Student: The target is DNA-directed RNA polymerase subunit beta from Nocardia, possibly just one domain of it.

Target sequence: MAMVDDTLGAITMPAELAARVRLHMQRQGIRLGPIISHPRSSRWTWLVRPDIPDDVATFARLFRAQIAVARPGGEIALPSPVRRHRGFRCWSQAPADGYRPSGMVVLTAVDACGGLSRRHRC

Starting minibinder: SSSSEEELVAAYNRAQNFQIQLFGLLDDEDGESSSLRSSIADFLEAAGSDKKAVRKEAKSVSSSLPKEFVDALIKFADLILD

Predicted complex (target, then binder):
Amino acid sequence: MAMVDDTLGAITMPAELAARVRLHMQRQGIRLGPIISHPRSSRWTWLVRPDIPDDVATFARLFRAQIAVARPGGEIALPSPVRRHRGFRCWSQAPADGYRPSGMVVLTAVDACGGLSRRHRC
Amino acid sequence: SSSSEEELVAAYNRAQNFQIQLFGLLDDEDGESSSLRSSIADFLEAAGSDKKAVRKEAKSVSSSLPKEFVDALIKFADLILD
């Protein structure tokens, strides 16, 4: 478990959208940072720098789009370091040198992929 | 009012942290029963759709999940969904 604080945040989204967001970020030359797969809920979670402001309109859009943003005091379940099964939490993108993208950069990529309104293509 | 905005932010904070805990819970090896996992998955899918769906699915998980967190998600859904 990892605690959400002023250095660690998370954005969880549906896996199909996440795959498009990953491709979009790669095409833009943006480093991915760590990404967790949640196979039983068909979700991926980006670990990010927490820079998303408290904005009710943004929160409402995210909630309606089934995108969850970890808030201060929350906990994030990490993949097990001991052993893992294919059907459980695993790294879609393993952590490396401590890098994490900006949360706002990830949300901008989500929007570019139509994840908030379905108006855009990657 | 400004107190209404503060209330929405607080409800969002509780609801989002709770949802993320539930996503993690669904992937645990030692799991809840298959029936409870299905009910939790349905509850998570209802979140963000409409407030009647959220309330309906909350009933199937309310005896198994912390009441204050289920209530926070319902409250946020009531305030922002149709």

Tutor: However plausible, the structures and binding effects here are all computed, not measured.

Student: Should the Phe23Tyr variant be considered a downgrade from the starting design?

Tutor: No, it is a predicted upgrade and becomes the parent. The binder's ring still rests against target Thr12, Ser41 and Arg43, and now also hydrogen-bonds to Arg43. The added hydroxyl probably supplies a polar partner without sacrificing packing.

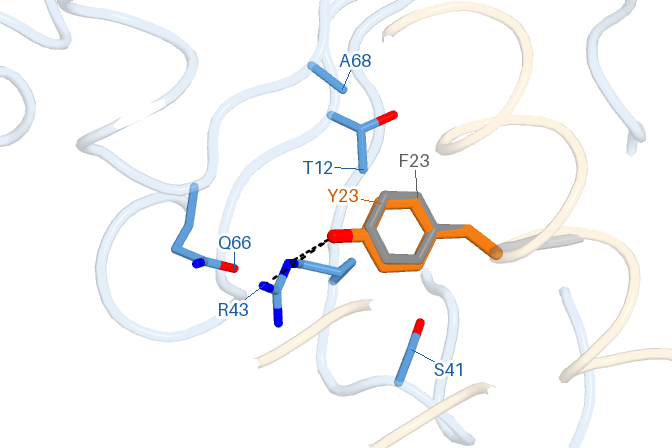
Phe23Tyr near target Thr12, Ser41 and Arg43, with the old side chain gray, the new one orange and target residues blue. Throughout, dashed lines are the polar contacts of just the one model drawn; the text counts only contacts that most of the models share.

Student: Might Gly24Asn with Gly48Ala bind more poorly?

Tutor: Yes, poorer binding is expected, so the parent stays. Binder position 24 keeps its backbone hydrogen bond to target Arg89, and Ala48, in a loop, settles against target Gln66. But binder Val9, Ile20 and Tyr23 lose packing on target Phe59, Val69 and Thr12, respectively, which may outweigh new polar contacts elsewhere.

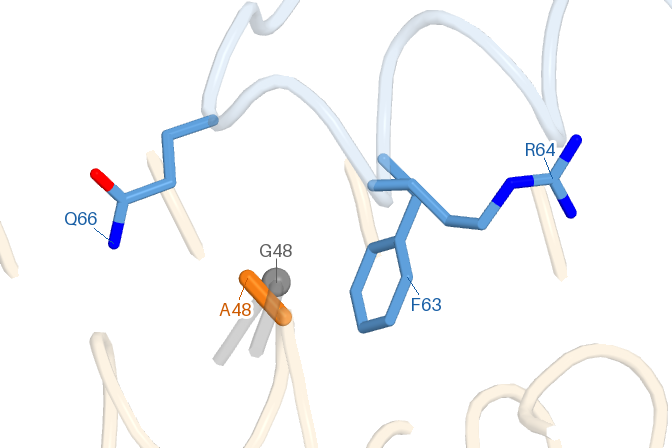
Gly48Ala beside target Phe63, Arg64 and Gln66.

Student: Suppose we introduce Gln16Leu. What happens to binding?

Tutor: Predicted binding decreases. In the binder's first helix, Gln16 touches target Ala68 and hydrogen-bonds to the backbone of Val69. Leucine lies against target Phe59 and Arg71 instead, perhaps keeping the bulk without a polar group to justify it.

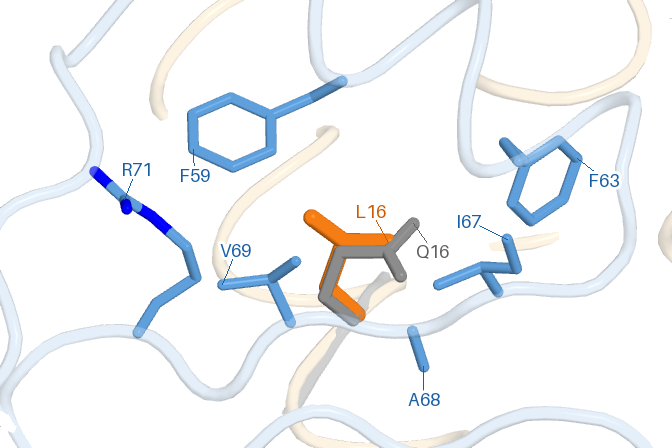
Gln16Leu among target Phe59, Ala68, Val69 and Arg71.

Student: Up, down or flat: binding after Gly24Asn with Ala58Gly?

Tutor: Up, by prediction, and both carry forward. Binder Asn24 only grazes target Ala77 and Arg89, and position 58 makes no lasting target contact. Binder Tyr23 trades some packing for a hydrogen bond to target Gln66. The cause is unclear, especially as Asn24 also appears in the losing pair.

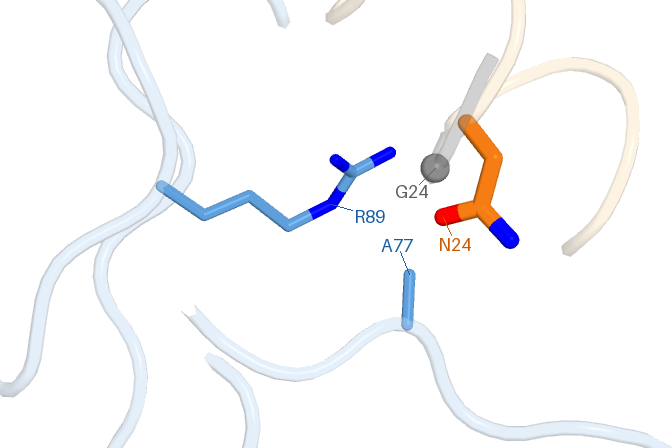
Gly24Asn near target Ala77 and Arg89.

Student: Where does Gln16Ala with Glu29Leu land relative to the parent?

Tutor: Above it in the predictions, making it the new parent. Binder position 16 gives up its hydrogen bond to the target's Val69 backbone, and loop position 29 loses its salt bridge to target Arg40. However, binder Tyr12 now bonds to that Val69 backbone, and binder Gln19 meets target Phe63. Alanine may make room for these neighbors, though neither mutation is isolated.

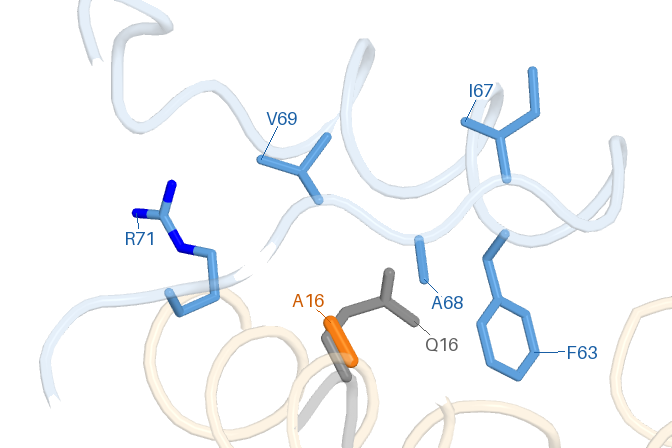
Gln16Ala near target Ala68, Val69 and Arg71.

Student: In what direction, if any, would Tyr12Leu with Gln21Arg move binding?

Tutor: Downward, in the model. Binder Leu12 touches target Val56 and Phe59, but lacks tyrosine's packing on Arg71 and its bond to Val69. Binder Asn13 also loses its hydrogen bond to target Arg71. Position 21 makes no sustained target contact, so Tyr12Leu is the likelier cause.

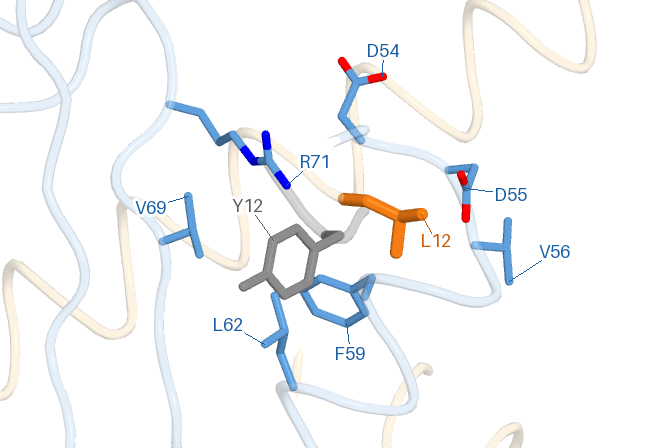
Tyr12Leu among target Val56, Phe59, Val69 and Arg71.

Student: Is Glu5Lys with Ile80Val a downgrade?

Tutor: No, essentially a lateral move in predicted binding, and the parent stays. Binder Lys5 reaches target Asp54. In the binder's fourth helix, Val80 loses packing on target Arg64 but keeps its backbone hydrogen bond there, along with contacts to Ala60 and Phe63.

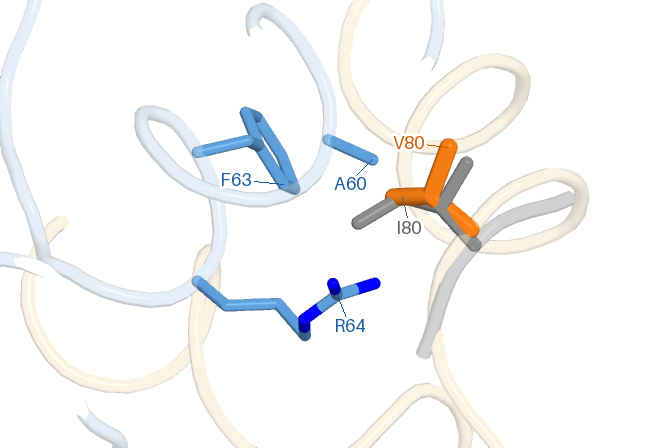
Ile80Val against target Ala60, Phe63 and Arg64.

Student: Might Asn24Asp with Asp28Ser bind more poorly?

Tutor: No, binding should be similar, and neither is kept. Binder Asp24 gains hydrogen bonds with target Ala77 and Arg89. Meanwhile, binder position 28 swaps its salt bridge with Arg89 for a hydrogen bond, and binder Asp27 loses its own bridge. Gains and losses plausibly cancel.

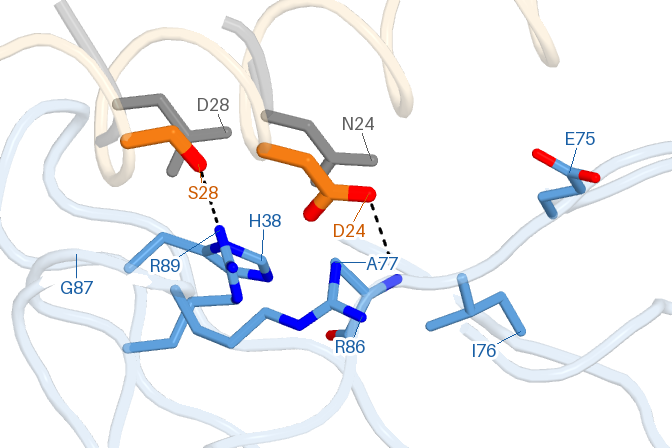
Asn24Asp and Asp28Ser near target His38, Ala77 and Arg89.

Student: What happens if we introduce Tyr12Phe with Ile20Ser?

Tutor: Predicted binding decreases sharply. Binder Phe12 still lies against target Phe59 and Arg71, but has no hydroxyl to offer the Val69 backbone. Small, polar Ser20 largely withdraws from target Ala68 and Ala70, which isoleucine covers. Either loss could matter.

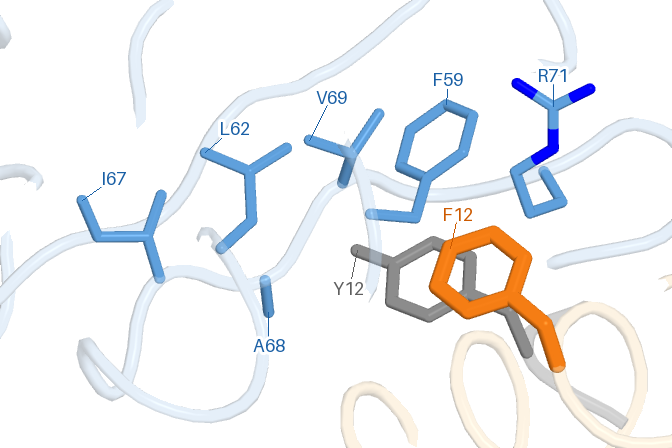
Tyr12Phe near target Phe59, Val69 and Arg71.

Student: Up, down or flat after Gln19Glu with Ile80Trp?

Tutor: Far down, the predictions say. Binder Glu19 scarcely reaches target Phe63, and Trp80 shifts from target Phe63 and Arg64 toward Val56. Both mutations thus loosen contact with Phe63, whose nonpolar ring may suit neither a nearby charge nor an oversized neighbor.

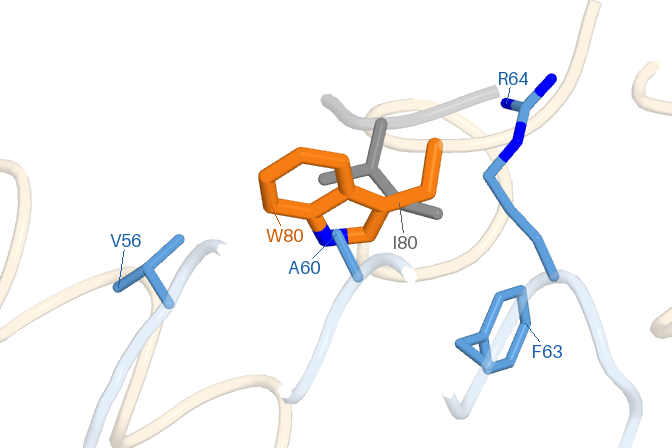
Ile80Trp near target Val56, Ala60, Phe63 and Arg64.

Student: Where does Ile20Trp with Glu45Ser land?

Tutor: Below the parent, as modelled. Binder Trp20 spreads beyond target Ala68 and Ala70 to Ala10, Ile11, Thr12, Thr45 and Val69. Binder Ser45 keeps the backbone bond to target Gln66, but binder Tyr23 and Leu44 lose their bonds to it. The large ring may gain surface by unsettling the surrounding fit.

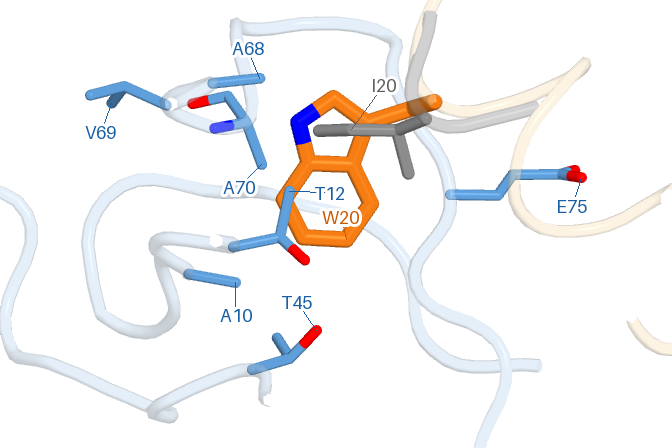
Ile20Trp among target Ala10, Thr12, Thr45, Ala68 and Ala70.

Student: Which way, if any, would Leu26Phe with Glu45Arg move binding?

Tutor: Neither way; predicted binding stays put, as does the parent. Binder Phe26 rests on target Ser41 just as leucine does. Arg45, in the second helix, loses the backbone bond to target Gln66, and binder Asp27 loses its salt bridge to target Arg89, apparently at little net cost.

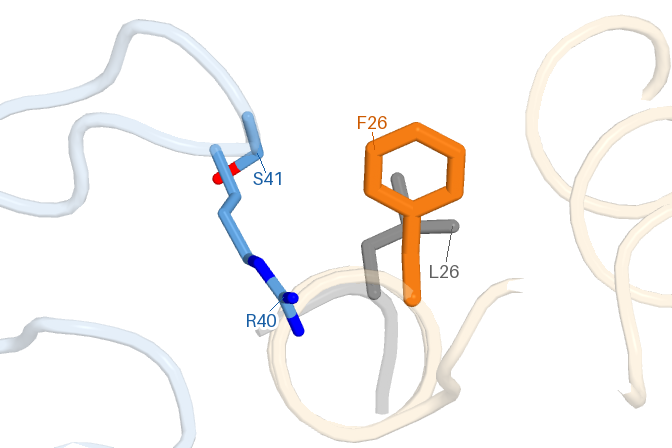
Leu26Phe beside target Arg40 and Ser41.

Student: Should Ile80Val alone count as a downgrade?

Tutor: No, it is predicted to be level, and is not adopted. Binder Val80 again retains target Ala60, Phe63 and the backbone bond to Arg64. Isoleucine's extra carbon seems dispensable.

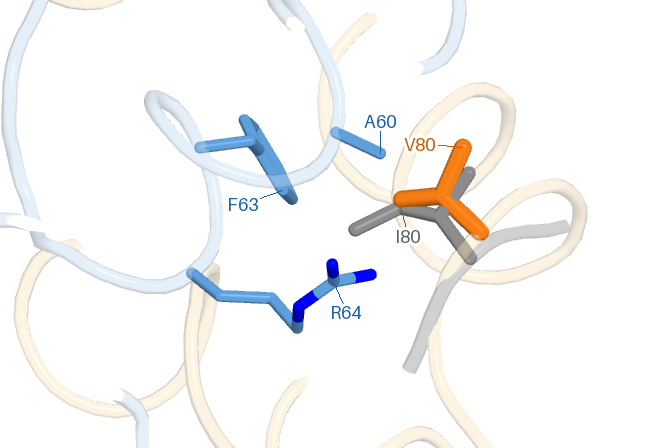
Ile80Val beside target Ala60, Phe63 and Arg64.

Student: Might Tyr12Gly with Ser49Glu bind more poorly?

Tutor: Yes, poorer binding is expected. Binder Gly12 only brushes target Phe59 and abandons Val69 and Arg71, while Glu49 hardly reaches target Arg119. Losing the ring is the likelier cause, and glycine also tends to destabilize helices.

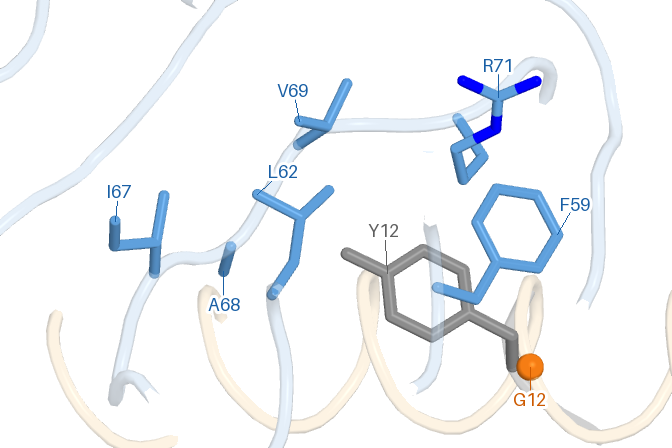
Tyr12Gly near target Phe59, Val69 and Arg71.

Student: And if we introduce Glu45Asp?

Tutor: Predicted binding stays put, so the parent remains. Binder position 45 holds target Gln66 through its backbone, which a shorter side chain leaves available.

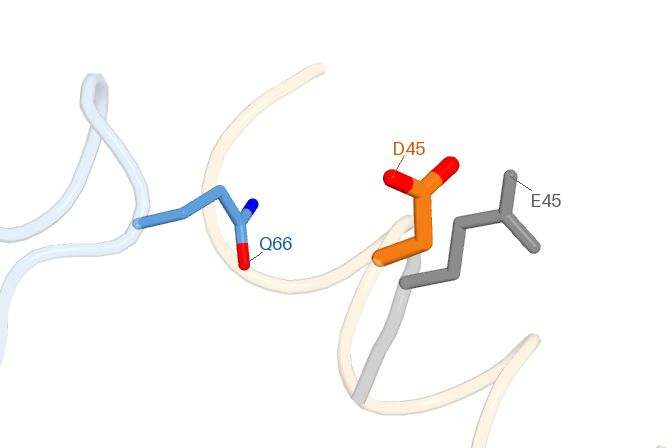
Glu45Asp beside target Gln66.

Student: Up, down or flat after Ala16Glu?

Tutor: Far down, by prediction. Where alanine hardly touches the target, binder Glu16 gains a salt bridge to target Arg71, a hydrogen bond to the Val69 backbone, and packing. But binder Tyr12 loses its hold on those same residues, and binder Tyr23 loses target Gln66. Glutamate seems to compete with Tyr12, and partly burying its charge may add a cost.

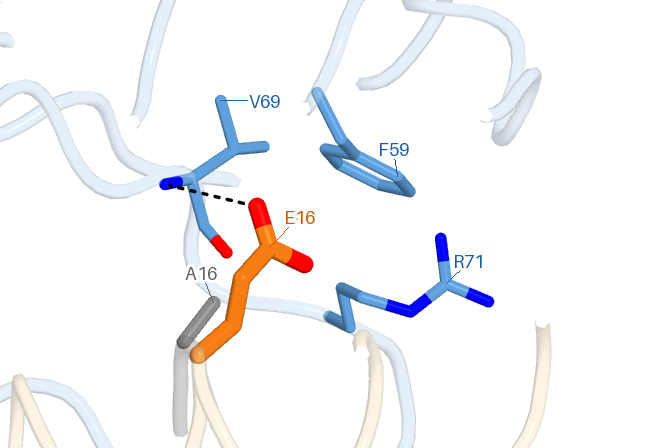
Ala16Glu among target Phe59, Val69 and Arg71.

Student: Which design comes out best overall?

Tutor: The one carrying Gln16Ala, Phe23Tyr, Gly24Asn, Glu29Leu and Ala58Gly. It is predicted to bind far better than the start, with a confidently modelled interface.

Final sequence: SSSSEEELVAAYNRAANFQIQLYNLLDDLDGESSSLRSSIADFLEAAGSDKKAVRKEGKSVSSSLPKEFVDALIKFADLILD

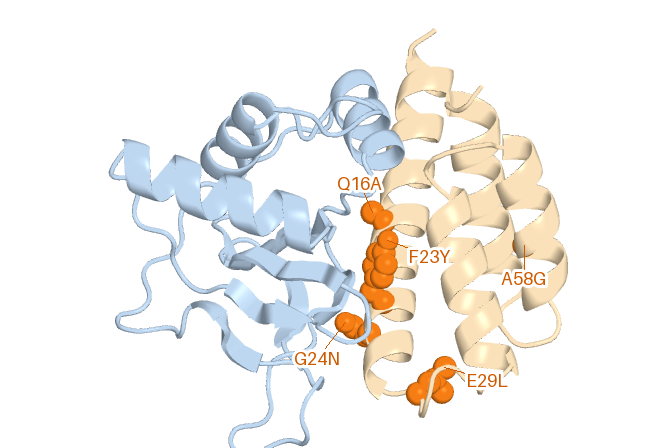
The final complex, with the target pale blue, the binder pale orange and side chains that differ from the start as orange spheres.

Student: So what does this target want from a binder?

Tutor: The predictions favor tyrosine at binder position 12, against target Phe59 and Arg71 and bonded to the Val69 backbone, with a small residue at 16. They favor a medium hydrophobic side chain at 20, over target Ala68 and Ala70, and tyrosine at 23, bonding to target Arg43 and Gln66. Much of this is inferred from paired mutations.

Isoleucine or valine suits binder position 80, which joins Gln19, Phe76 and Ala77 around target Phe63. Binder Asn13 and Asn17 hydrogen-bond to target Arg71, and Asp27 and Asp28 pair with target Arg89, though those salt bridges appear expendable. Positions 26 and 45 look tolerant.

The predictions argue against leucine or glutamate at 16 and, less cleanly, against replacing Tyr12, serine or tryptophan at 20, and glutamate at 19 with tryptophan at 80. Above all, avoid buying a new contact by displacing a well-placed neighbor.